# Mutating a nanobody against an actinomycete thiosulfate sulfurtransferase

The target was a thiosulfate sulfurtransferase from Actinomycetes, possibly a single domain of the protein. The site combined a helical surface with neighboring loops, mixing charged and hydrophobic side chains. All structures and binding outcomes described here were computed rather than measured.

Target sequence: MTVTDTPTSRTLEIVHAAQEKLDRLTPQEAAAALDQGVLFIDTRTSEEQAADGVIPGAISVPRNAVEAFLDPTHRPLFTPEEAADLPPVPEPDQQVIVLCNLGLASSLSAASLQRIGLRGATDVEGGFQAWKAAGLPVVDASSS

Starting nanobody sequence: EVQLVESGGGLVQAGGSLRLSCVASGISVDGRSMAWYRQPPGNERDWVATITRGGTYYADSVKGRFTVSRDNAKNTLYLQMNSLEPEDTATYYCWDKDLDIWGQGTLVTVSS

Structure prediction before any mutation:
Amino acid sequence: MTVTDTPTSRTLEIVHAAQEKLDRLTPQEAAAALDQGVLFIDTRTSEEQAADGVIPGAISVPRNAVEAFLDPTHRPLFTPEEAADLPPVPEPDQQVIVLCNLGLASSLSAASLQRIGLRGATDVEGGFQAWKAAGLPVVDASSS
Amino acid sequence: EVQLVESGGGLVQAGGSLRLSCVASGISVDGRSMAWYRQPPGNERDWVATITRGGTYYADSVKGRFTVSRDNAKNTLYLQMNSLEPEDTATYYCWDKDLDIWGQGTLVTVSS
Repeated sequence: MTVTDTPTSRTLEIVHAAQEKLDRLTPQEAAAALDQGVLFIDTRTSEEQAADGVIPGAISVPRNAVEAFLDPTHRPLFTPEEAADLPPVPEPDQQVIVLCNLGLASSLSAASLQRIGLRGATDVEGGFQAWKAAGLPVVDASSS
Repeated sequence: EVQLVESGGGLVQAGGSLRLSCVASGISVDGRSMAWYRQPPGNERDWVATITRGGTYYADSVKGRFTVSRDNAKNTLYLQMNSLEPEDTATYYCWDKDLDIWGQGTLVTVSS
């Protein structure tokens, strides 16, 4: 067995394939977009947000709900309780930024949103950790 | 082969305006993630502006003064620079993200 025959991560293969379809943003570009009012979705868990803080102006949506929450054709299927705090439904060509902790899972989410018809969906290179390392704004989760 | 060639640099007085061009060959600029960077004398290359299919984005230092755009018919990326300040003095570079290709740069000097 040679090094060239060693299996690579199938998870990273899927993530990289998704990334090829995205106009991914650096943390600095994403911060500029957020200041312009671009819909910015934080899919990190409540535990991650409590531990590391939140991005001011970002909307928290769990990873497992992001497709359904941003899909206008799914909206009639929500109960009133589920619908109470849904994010705005973006226009099909509107930019939507999805964030996770490391910039891997968010690429899958952004690609899924494009498949639903949100052609402007993308994510942030390096995720929240790259955002924080760049010195961009973060506040305590209890302050939001 | 793919090339990016910047032009339009020069000497301009503070408060003035200048438009930089980046002519592409070997690729179409349409729909690509492309950016302008600048390298002030003796300093590192700094991000200036980005254009994607989804929109345009600007560094805080140039926001409201600079505009990035493209003309697909001329296969050219532009940077319109208004209200120029001496701190804008730099060599300006055009960049294509997917290919990681840079132009040779064009020098902008803003005198006080």

Numbering runs sequentially along each chain rather than following an antibody scheme. Initially, the nanobody's CDR1 and CDR2 loops met the target's Asp23, while CDR2 also lay against the helix bearing Glu29 and Ala33. From CDR3, Lys97 reached the target's Arg24 and Glu125. All mutations were in the nanobody, and each variant was compared with its parent, the best design up to that point.

## Serine 33 to glutamine, threonine 52 to isoleucine

Ser33 in CDR1 hydrogen-bonded to the target's Asp23, and Thr52 in CDR2 rested against the same residue. The pair of mutations was predicted to strengthen binding, and this variant became the parent.

Gln33 lay against Asp23 and hydrogen-bonded to the target's Arg24 backbone, while Ile52 grazed Leu25 and Gln95. The nanobody's Tyr57 shifted from target Leu25 toward Ala32 and Gln36. Glutamine's longer reach may have helped, though the two mutations were not separated.

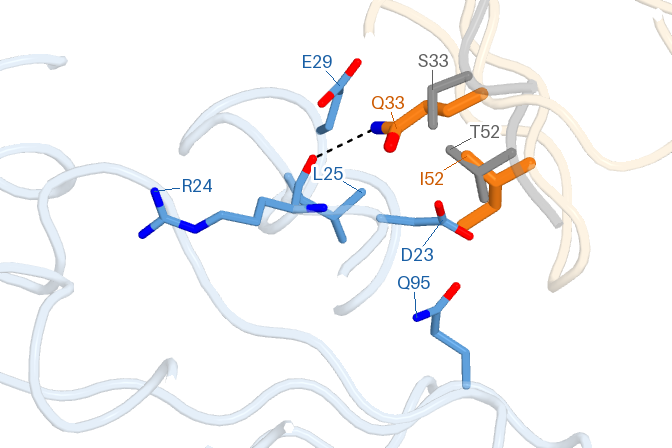
Serine 33 to glutamine and threonine 52 to isoleucine, with old side chains in gray, new ones in orange, and target residues including Asp23, Arg24 and Leu25 in blue. Each close-up shows one of several predicted models, with close polar atoms joined by dashes; the text follows the consensus of the predictions, so the two can differ.

## Valine 29 to isoleucine, glutamine 33 to arginine, arginine 53 to glutamate

Val29 in CDR1 had no stable target contact, Gln33 engaged the target's Asp23 and Arg24, and Arg53 in CDR2 now only brushed Asp23. The calculation strongly disfavored this variant.

Ile29 remained unengaged. Arg33 kept the backbone hydrogen bond, met target Leu25 and formed a salt bridge with Glu29. Glu53, however, placed a negative charge beside Asp23, and that repulsion may have outweighed any gain.

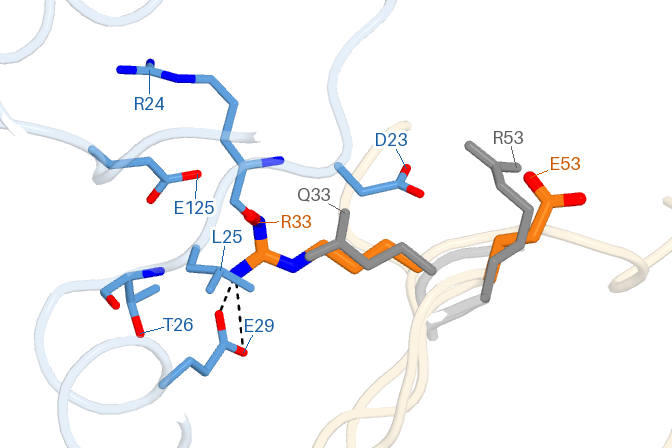
Glutamine 33 to arginine and arginine 53 to glutamate near target Asp23, Arg24 and Glu29.

## Isoleucine 52 to methionine, glycine 54 to threonine, tyrosine 57 to phenylalanine

Within CDR2, Ile52 lightly touched target Leu25 and Gln95, and Gly54 skimmed Gln95. Tyr57 lay across target Ala32, Ala33 and Gln36 and hydrogen-bonded to Gln95. The predicted effect was negative.

Met52 settled against Leu25, and Thr54 hydrogen-bonded to Gln95. Phe57 contacted Leu25, Ala33 and Gln95 but, lacking a hydroxyl, lost tyrosine's hydrogen bond, one plausible cost among the changes.

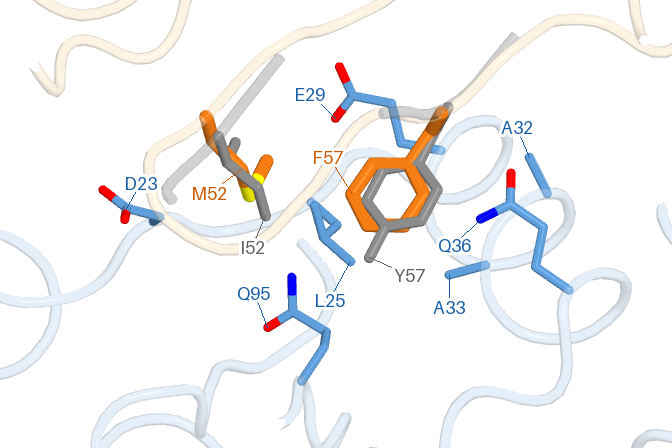
Tyrosine 57 to phenylalanine and isoleucine 52 to methionine beside target Leu25, Ala33 and Gln95.

## Glutamine 33 to valine, glycine 54 to glutamine

Gln33 leaned on target Asp23 and bonded to the Arg24 backbone, whereas Gly54 only skimmed Gln95. Together these mutations were predicted to diminish binding.

Gln54 gained a backbone hydrogen bond with target Gln95 and packed against it and Gly120. Tyr57 traded target Gln36 for Leu25. Val33 still touched Asp23, but its nonpolar side chain could not bond to Arg24, which may have canceled the gains.

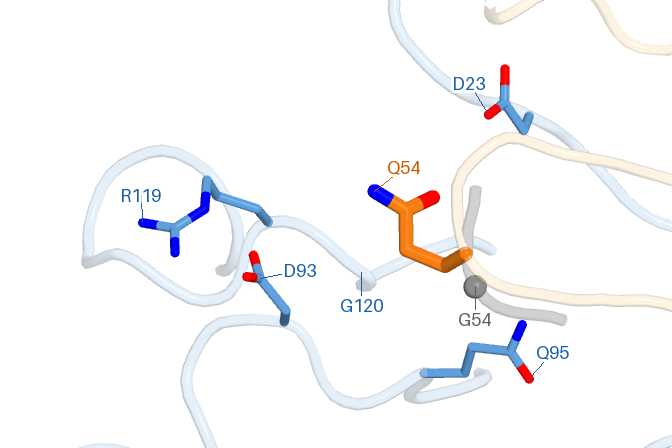
Glycine 54 to glutamine near target Asp93, Gln95 and Gly120.

## Threonine 50 to serine, tyrosine 58 to phenylalanine

In CDR2, Thr50 touched and hydrogen-bonded to target Glu29, while Tyr58 grazed Ala32. Predicted binding was essentially unchanged, and the parent was retained.

Ser50 preserved the Glu29 interactions, and Phe58 remained peripheral, near target Ala32 and Gln36. Neither threonine's methyl group nor this tyrosine's hydroxyl appeared to contribute much.

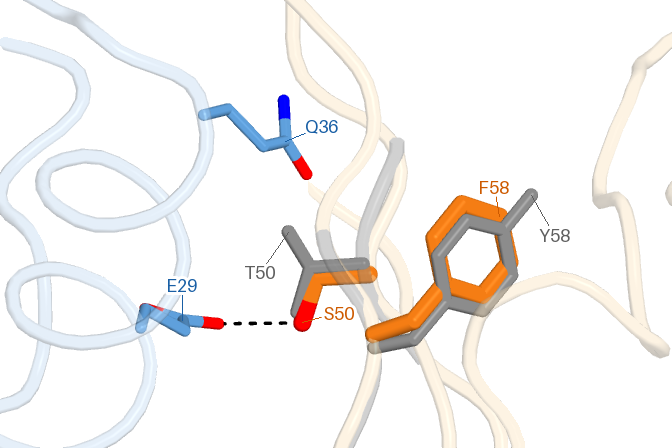
Threonine 50 to serine and tyrosine 58 to phenylalanine with target Glu29 and Gln36.

## Isoleucine 52 to histidine

Ile52 made only glancing contact with target Leu25 and Gln95. Histidine here was predicted to destabilize the complex substantially.

His52 packed against Leu25, while Tyr57 lost its contact with target Gln36. A rigid, polar ring may have fitted poorly beside leucine, though these small contact changes hardly explained the size of the penalty.

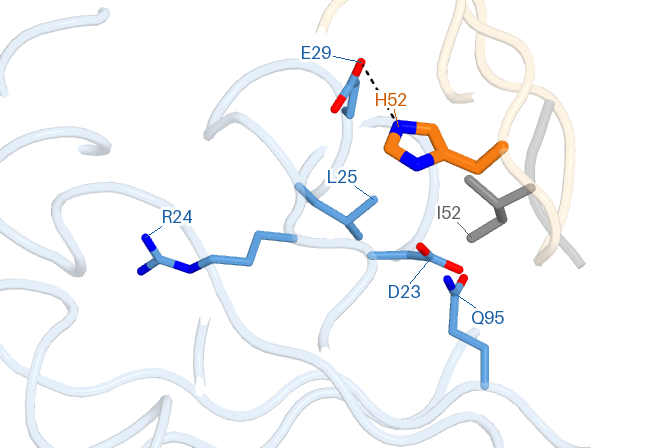
Isoleucine 52 to histidine near target Asp23, Leu25 and Gln95.

## Aspartate 98 to arginine

Asp98 in CDR3 had no lasting contact with the target. Reversing its charge was predicted to boost binding, and the mutation was carried forward.

Arg98 made no lasting contact either, so direct interactions did not explain the gain. With the target's Glu20 and Asp23 in the vicinity, longer-range electrostatics offered a possible reason.

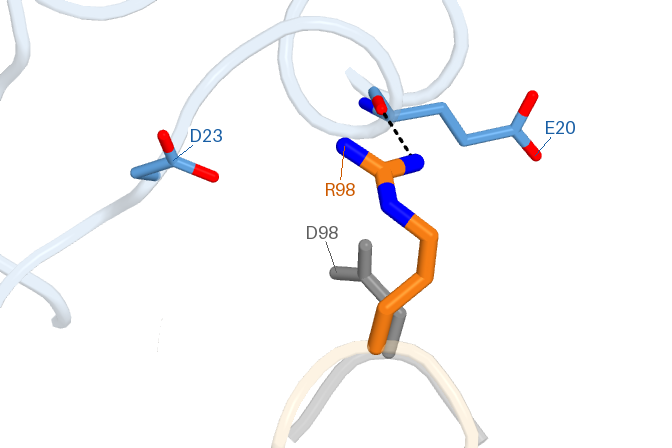
Aspartate 98 to arginine with target Glu20 and Asp23.

## Threonine 56 to glycine, lysine 97 to arginine, arginine 98 to isoleucine

Thr56 in CDR2 made a backbone hydrogen bond with target Gln36. Lys97 bonded to the target's Arg24 backbone and formed a salt bridge with Glu125, while Arg98 was unengaged. The predicted effect was strongly negative.

Gly56 and Arg97 preserved those bonds, Arg97 added packing against Arg24, and Ile98 stayed free, so the contacts offered no explanation. Losing the charge at 98 or loosening CDR2 with glycine may have contributed.

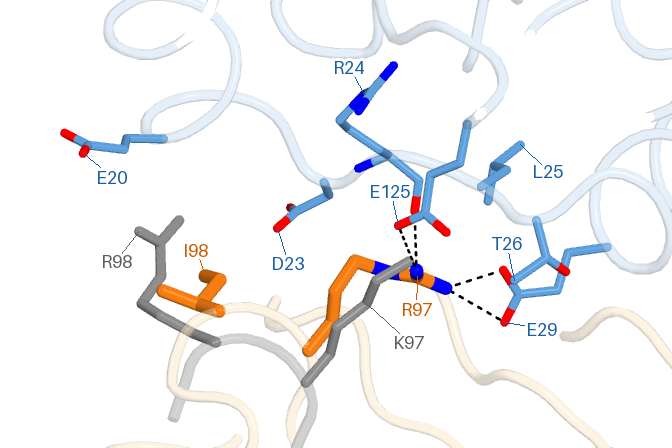
Lysine 97 to arginine and arginine 98 to isoleucine near target Asp23, Arg24 and Glu125.

## Glutamine 33 to valine

Gln33 still rested on target Asp23 and bonded to the Arg24 backbone. On its own, valine was predicted to weaken binding sharply.

Val33 kept the Asp23 contact but lost the hydrogen bond. This isolated mutation suggested that position 33 benefited from a polar group able to reach the target's backbone.

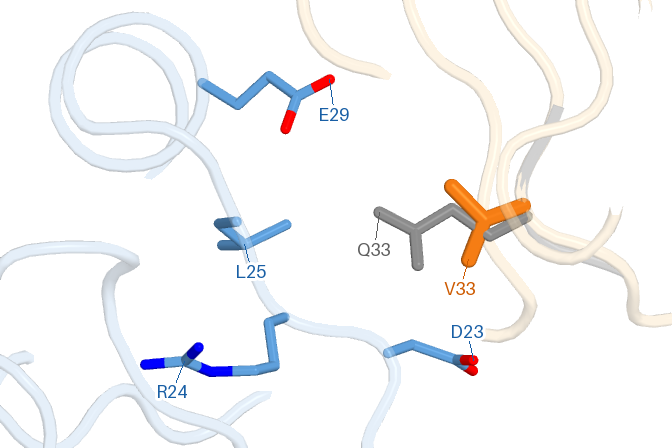
Glutamine 33 to valine beside target Asp23 and Arg24.

## Threonine 56 to histidine, tyrosine 57 to isoleucine

Thr56 had its backbone bond with target Gln36, and Tyr57 covered the target helix while bonding to Gln95. This variant was disfavored by the calculation.

His56 kept the backbone bond, and Tyr58 gained one with Gln36. Ile57 packed against target Leu25, Glu29, Ala32 and Ala33 but could not hydrogen-bond to Gln95. Hydrophobic contact alone seemed an incomplete substitute for tyrosine.

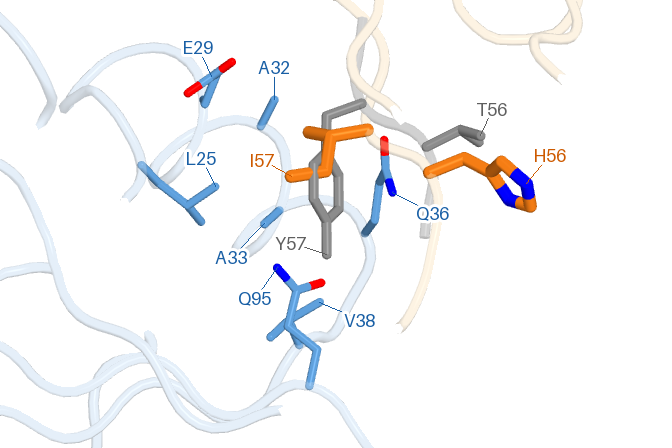
Tyrosine 57 to isoleucine and threonine 56 to histidine near target Ala32, Ala33, Gln36 and Gln95.

## Glycine 54 to leucine, threonine 56 to asparagine, lysine 97 to glutamate

Gly54 skimmed target Asp93 and Gln95, Thr56 bonded to Gln36, and Lys97 engaged Arg24 and Glu125. The combination was predicted to destabilize the complex severely.

No reliable binding arrangement emerged, so new contacts could not be assigned. Glu97 was the likeliest culprit, since it would replace attraction to Glu125 with repulsion.

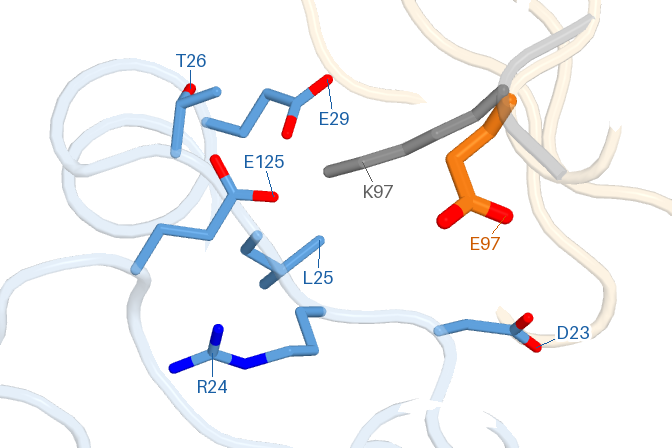
Lysine 97 to glutamate, laid onto the parent's pose, near target Arg24 and Glu125.

## Tyrosine 57 to serine

Tyr57 spanned target Ala32, Ala33 and Gln36 and hydrogen-bonded to Gln95. The calculation heavily disfavored serine.

The nanobody could no longer be placed with confidence. Serine kept a hydroxyl but was presumably too short to cover the helix or reach Gln95, pointing to tyrosine as an anchor.

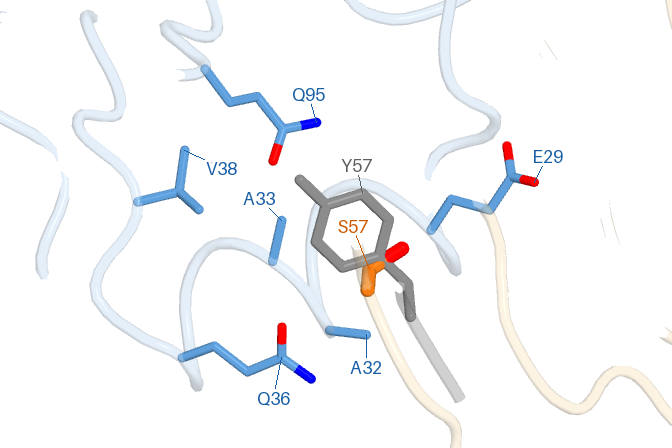
Tyrosine 57 to serine with target Ala32, Ala33, Gln36 and Gln95.

## Isoleucine 52 to proline, threonine 56 to serine, tyrosine 58 to methionine

In this parent, Ile52 rested against target Asp23, Thr56 bonded to Gln36, and Tyr58 grazed Ala32. These mutations were predicted to weaken binding.

Ser56 and Met58 reproduced the old contacts, and Arg98 gained a hydrogen bond to the target's Lys21 backbone. Pro52 left Asp23 and only brushed Gln95. That lost packing, or proline's constraint on the loop, may have been responsible.

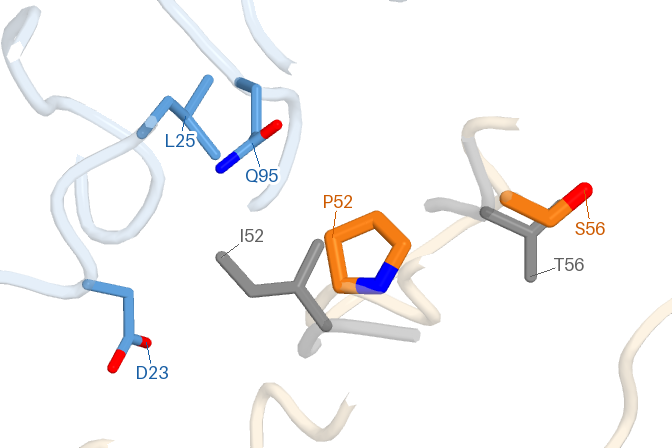
Isoleucine 52 to proline and threonine 56 to serine near target Asp23, Leu25 and Gln95.

## Isoleucine 52 to leucine, tyrosine 57 to serine, tyrosine 58 to histidine

Ile52 contacted target Asp23, Tyr57 linked the target helix to Gln95, and Tyr58 lay at the edge near Ala32. This variant was predicted to diminish binding greatly.

Its position on the target was uncertain. Ser57 alone had produced a similar result, so little could be learned about Leu52 or His58.

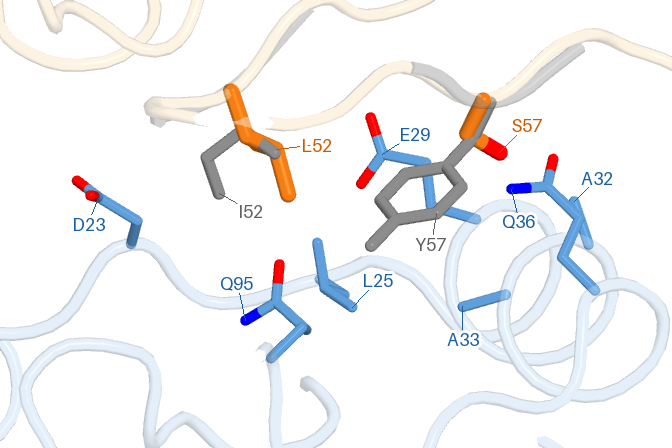
Tyrosine 57 to serine and isoleucine 52 to leucine, laid onto the parent's pose, near target Asp23, Ala33 and Gln95.

## Aspartate 30 to arginine, tyrosine 57 to aspartate, lysine 97 to arginine

Asp30 in CDR1 had no persistent partner. Tyr57 engaged the target helix and Gln95, and Lys97 held target Arg24 and Glu125. A large negative effect was predicted.

No dependable model of the complex resulted. Asp57 would remove the aromatic ring and bring negative charge near target Glu29, a plausible but unisolated cause.

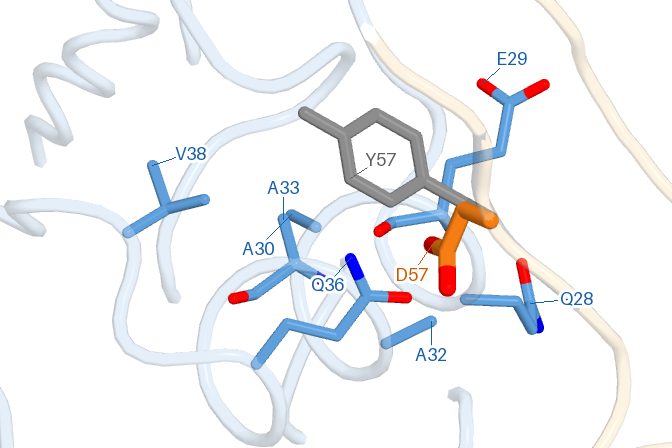
Tyrosine 57 to aspartate, laid onto the parent's pose, beside target Glu29, Ala32 and Ala33.

## Glycine 54 to phenylalanine, threonine 56 to isoleucine, aspartate 100 to asparagine

Gly54 lightly touched target Asp93 and Gln95, Thr56 had its backbone bond with Gln36, and Asp100 in CDR3 was unengaged. The mutations were predicted to stabilize the complex, making this variant the parent.

Phe54 packed against target Asp93, Arg119 and Gly120. Ile56 merely grazed Gln36, and Asn100 remained free. The nanobody's Ile52 gained packing against target Leu25, and Arg53 a backbone hydrogen bond with Asp23. The ring probably filled space that glycine had left empty, although removing a negative charge at 100 could also have helped.

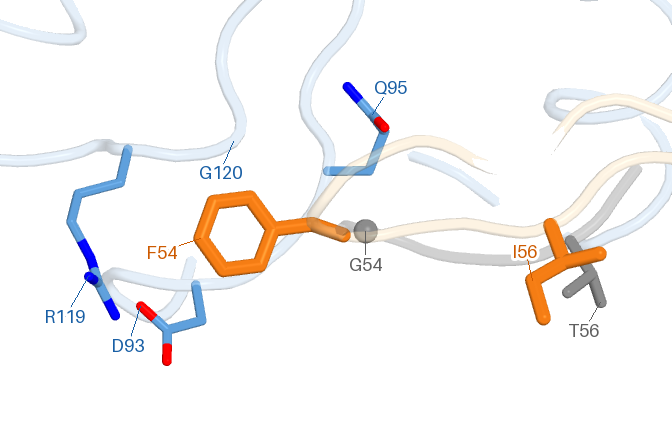
Glycine 54 to phenylalanine and threonine 56 to isoleucine near target Asp93, Arg119 and Gly120.

## Glutamine 33 to tyrosine, glycine 55 to leucine, tyrosine 57 to glutamate

Gln33 engaged target Asp23 and Arg24, and Gly55 in CDR2 skimmed Gln95. Tyr57 now contacted target Leu25, Ala32, Ala33, Gln36 and Gln95, still bonding to the last. Binding was predicted to weaken markedly.

The calculation did not settle on a trustworthy placement. Glu57 would put charge on a largely nonpolar patch, while Tyr33 and Leu55 may have added crowding.

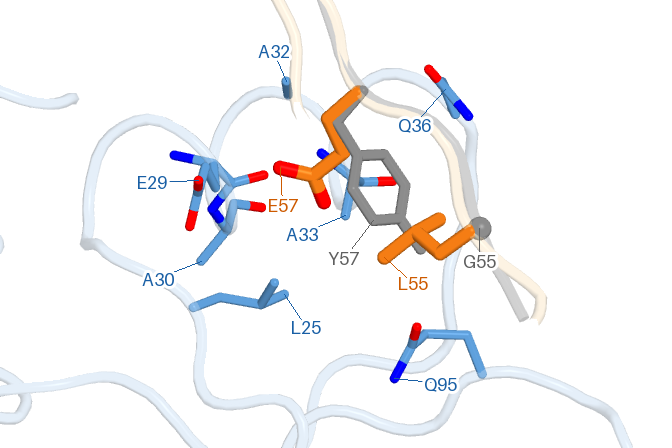
Tyrosine 57 to glutamate and glycine 55 to leucine, laid onto the parent's pose, near target Leu25, Glu29, Ala33 and Gln95.

## Phenylalanine 54 to alanine, isoleucine 56 to leucine, tyrosine 57 to arginine

Phe54 lay against target Asp93, Arg119 and Gly120, Ile56 brushed Gln36, and Tyr57 stretched from the helix to Gln95. The calculation strongly disfavored the combination.

The binding arrangement was again unresolved. Both aromatic rings had been removed, and arginine's positive charge apparently did not compensate, despite the target's nearby Glu29.

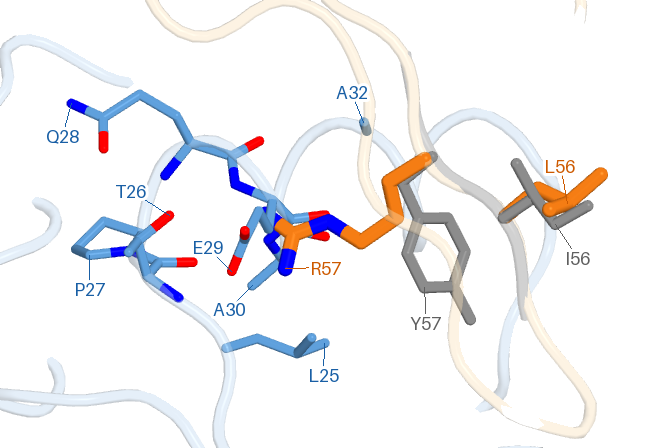
Tyrosine 57 to arginine and isoleucine 56 to leucine, laid onto the parent's pose, near target Leu25, Glu29 and Ala32.

## The final design and what the target wants

The best design carried Gln33, Ile52, Phe54, Ile56, Arg98 and Asn100. It was predicted to bind far more strongly than the starting nanobody, with a confidently modelled interface.

Final nanobody sequence: EVQLVESGGGLVQAGGSLRLSCVASGISVDGRQMAWYRQPPGNERDWVATIIRFGIYYADSVKGRFTVSRDNAKNTLYLQMNSLEPEDTATYYCWDKRLNIWGQGTLVTVSS

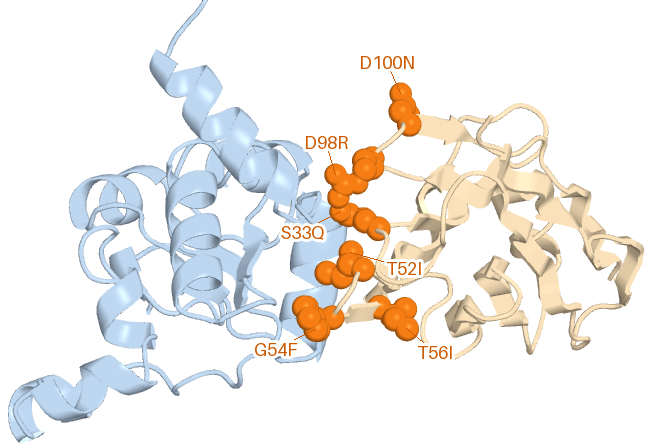
The final complex, with the target in pale blue, the nanobody in pale orange, and side chains that differ from the start as orange spheres.

The predictions favored tyrosine at nanobody position 57, with its ring on the target's Leu25, Ala32 and Ala33 and a hydrogen bond to Gln95. At 33 they favored glutamine, which reached the target's Arg24 backbone. Isoleucine suited 52, and phenylalanine at 54 extended the interface to target Arg119 and Gly120, although neither was introduced alone.

Around this core, either threonine or serine at 50 supplied a hydroxyl for target Glu29, and Lys97 paired with target Glu125. Arginine was favored over aspartate at 98. In the unmutated framework, Trp47 rested on target Gln28 and Glu29, and Lys63 formed a salt bridge with target Asp35, which also had the nanobody's like-charged Asp60 nearby.

The clearest substitutions to avoid, each disfavored alone, were serine at 57, valine at 33 and histidine at 52. Combined mutations also argued against charged residues at 57 and acidic ones at 53 or 97. Overall, the predictions favored aromatic packing from CDR2, polar groups that reached the target's backbone, and positive charge toward its acidic edge.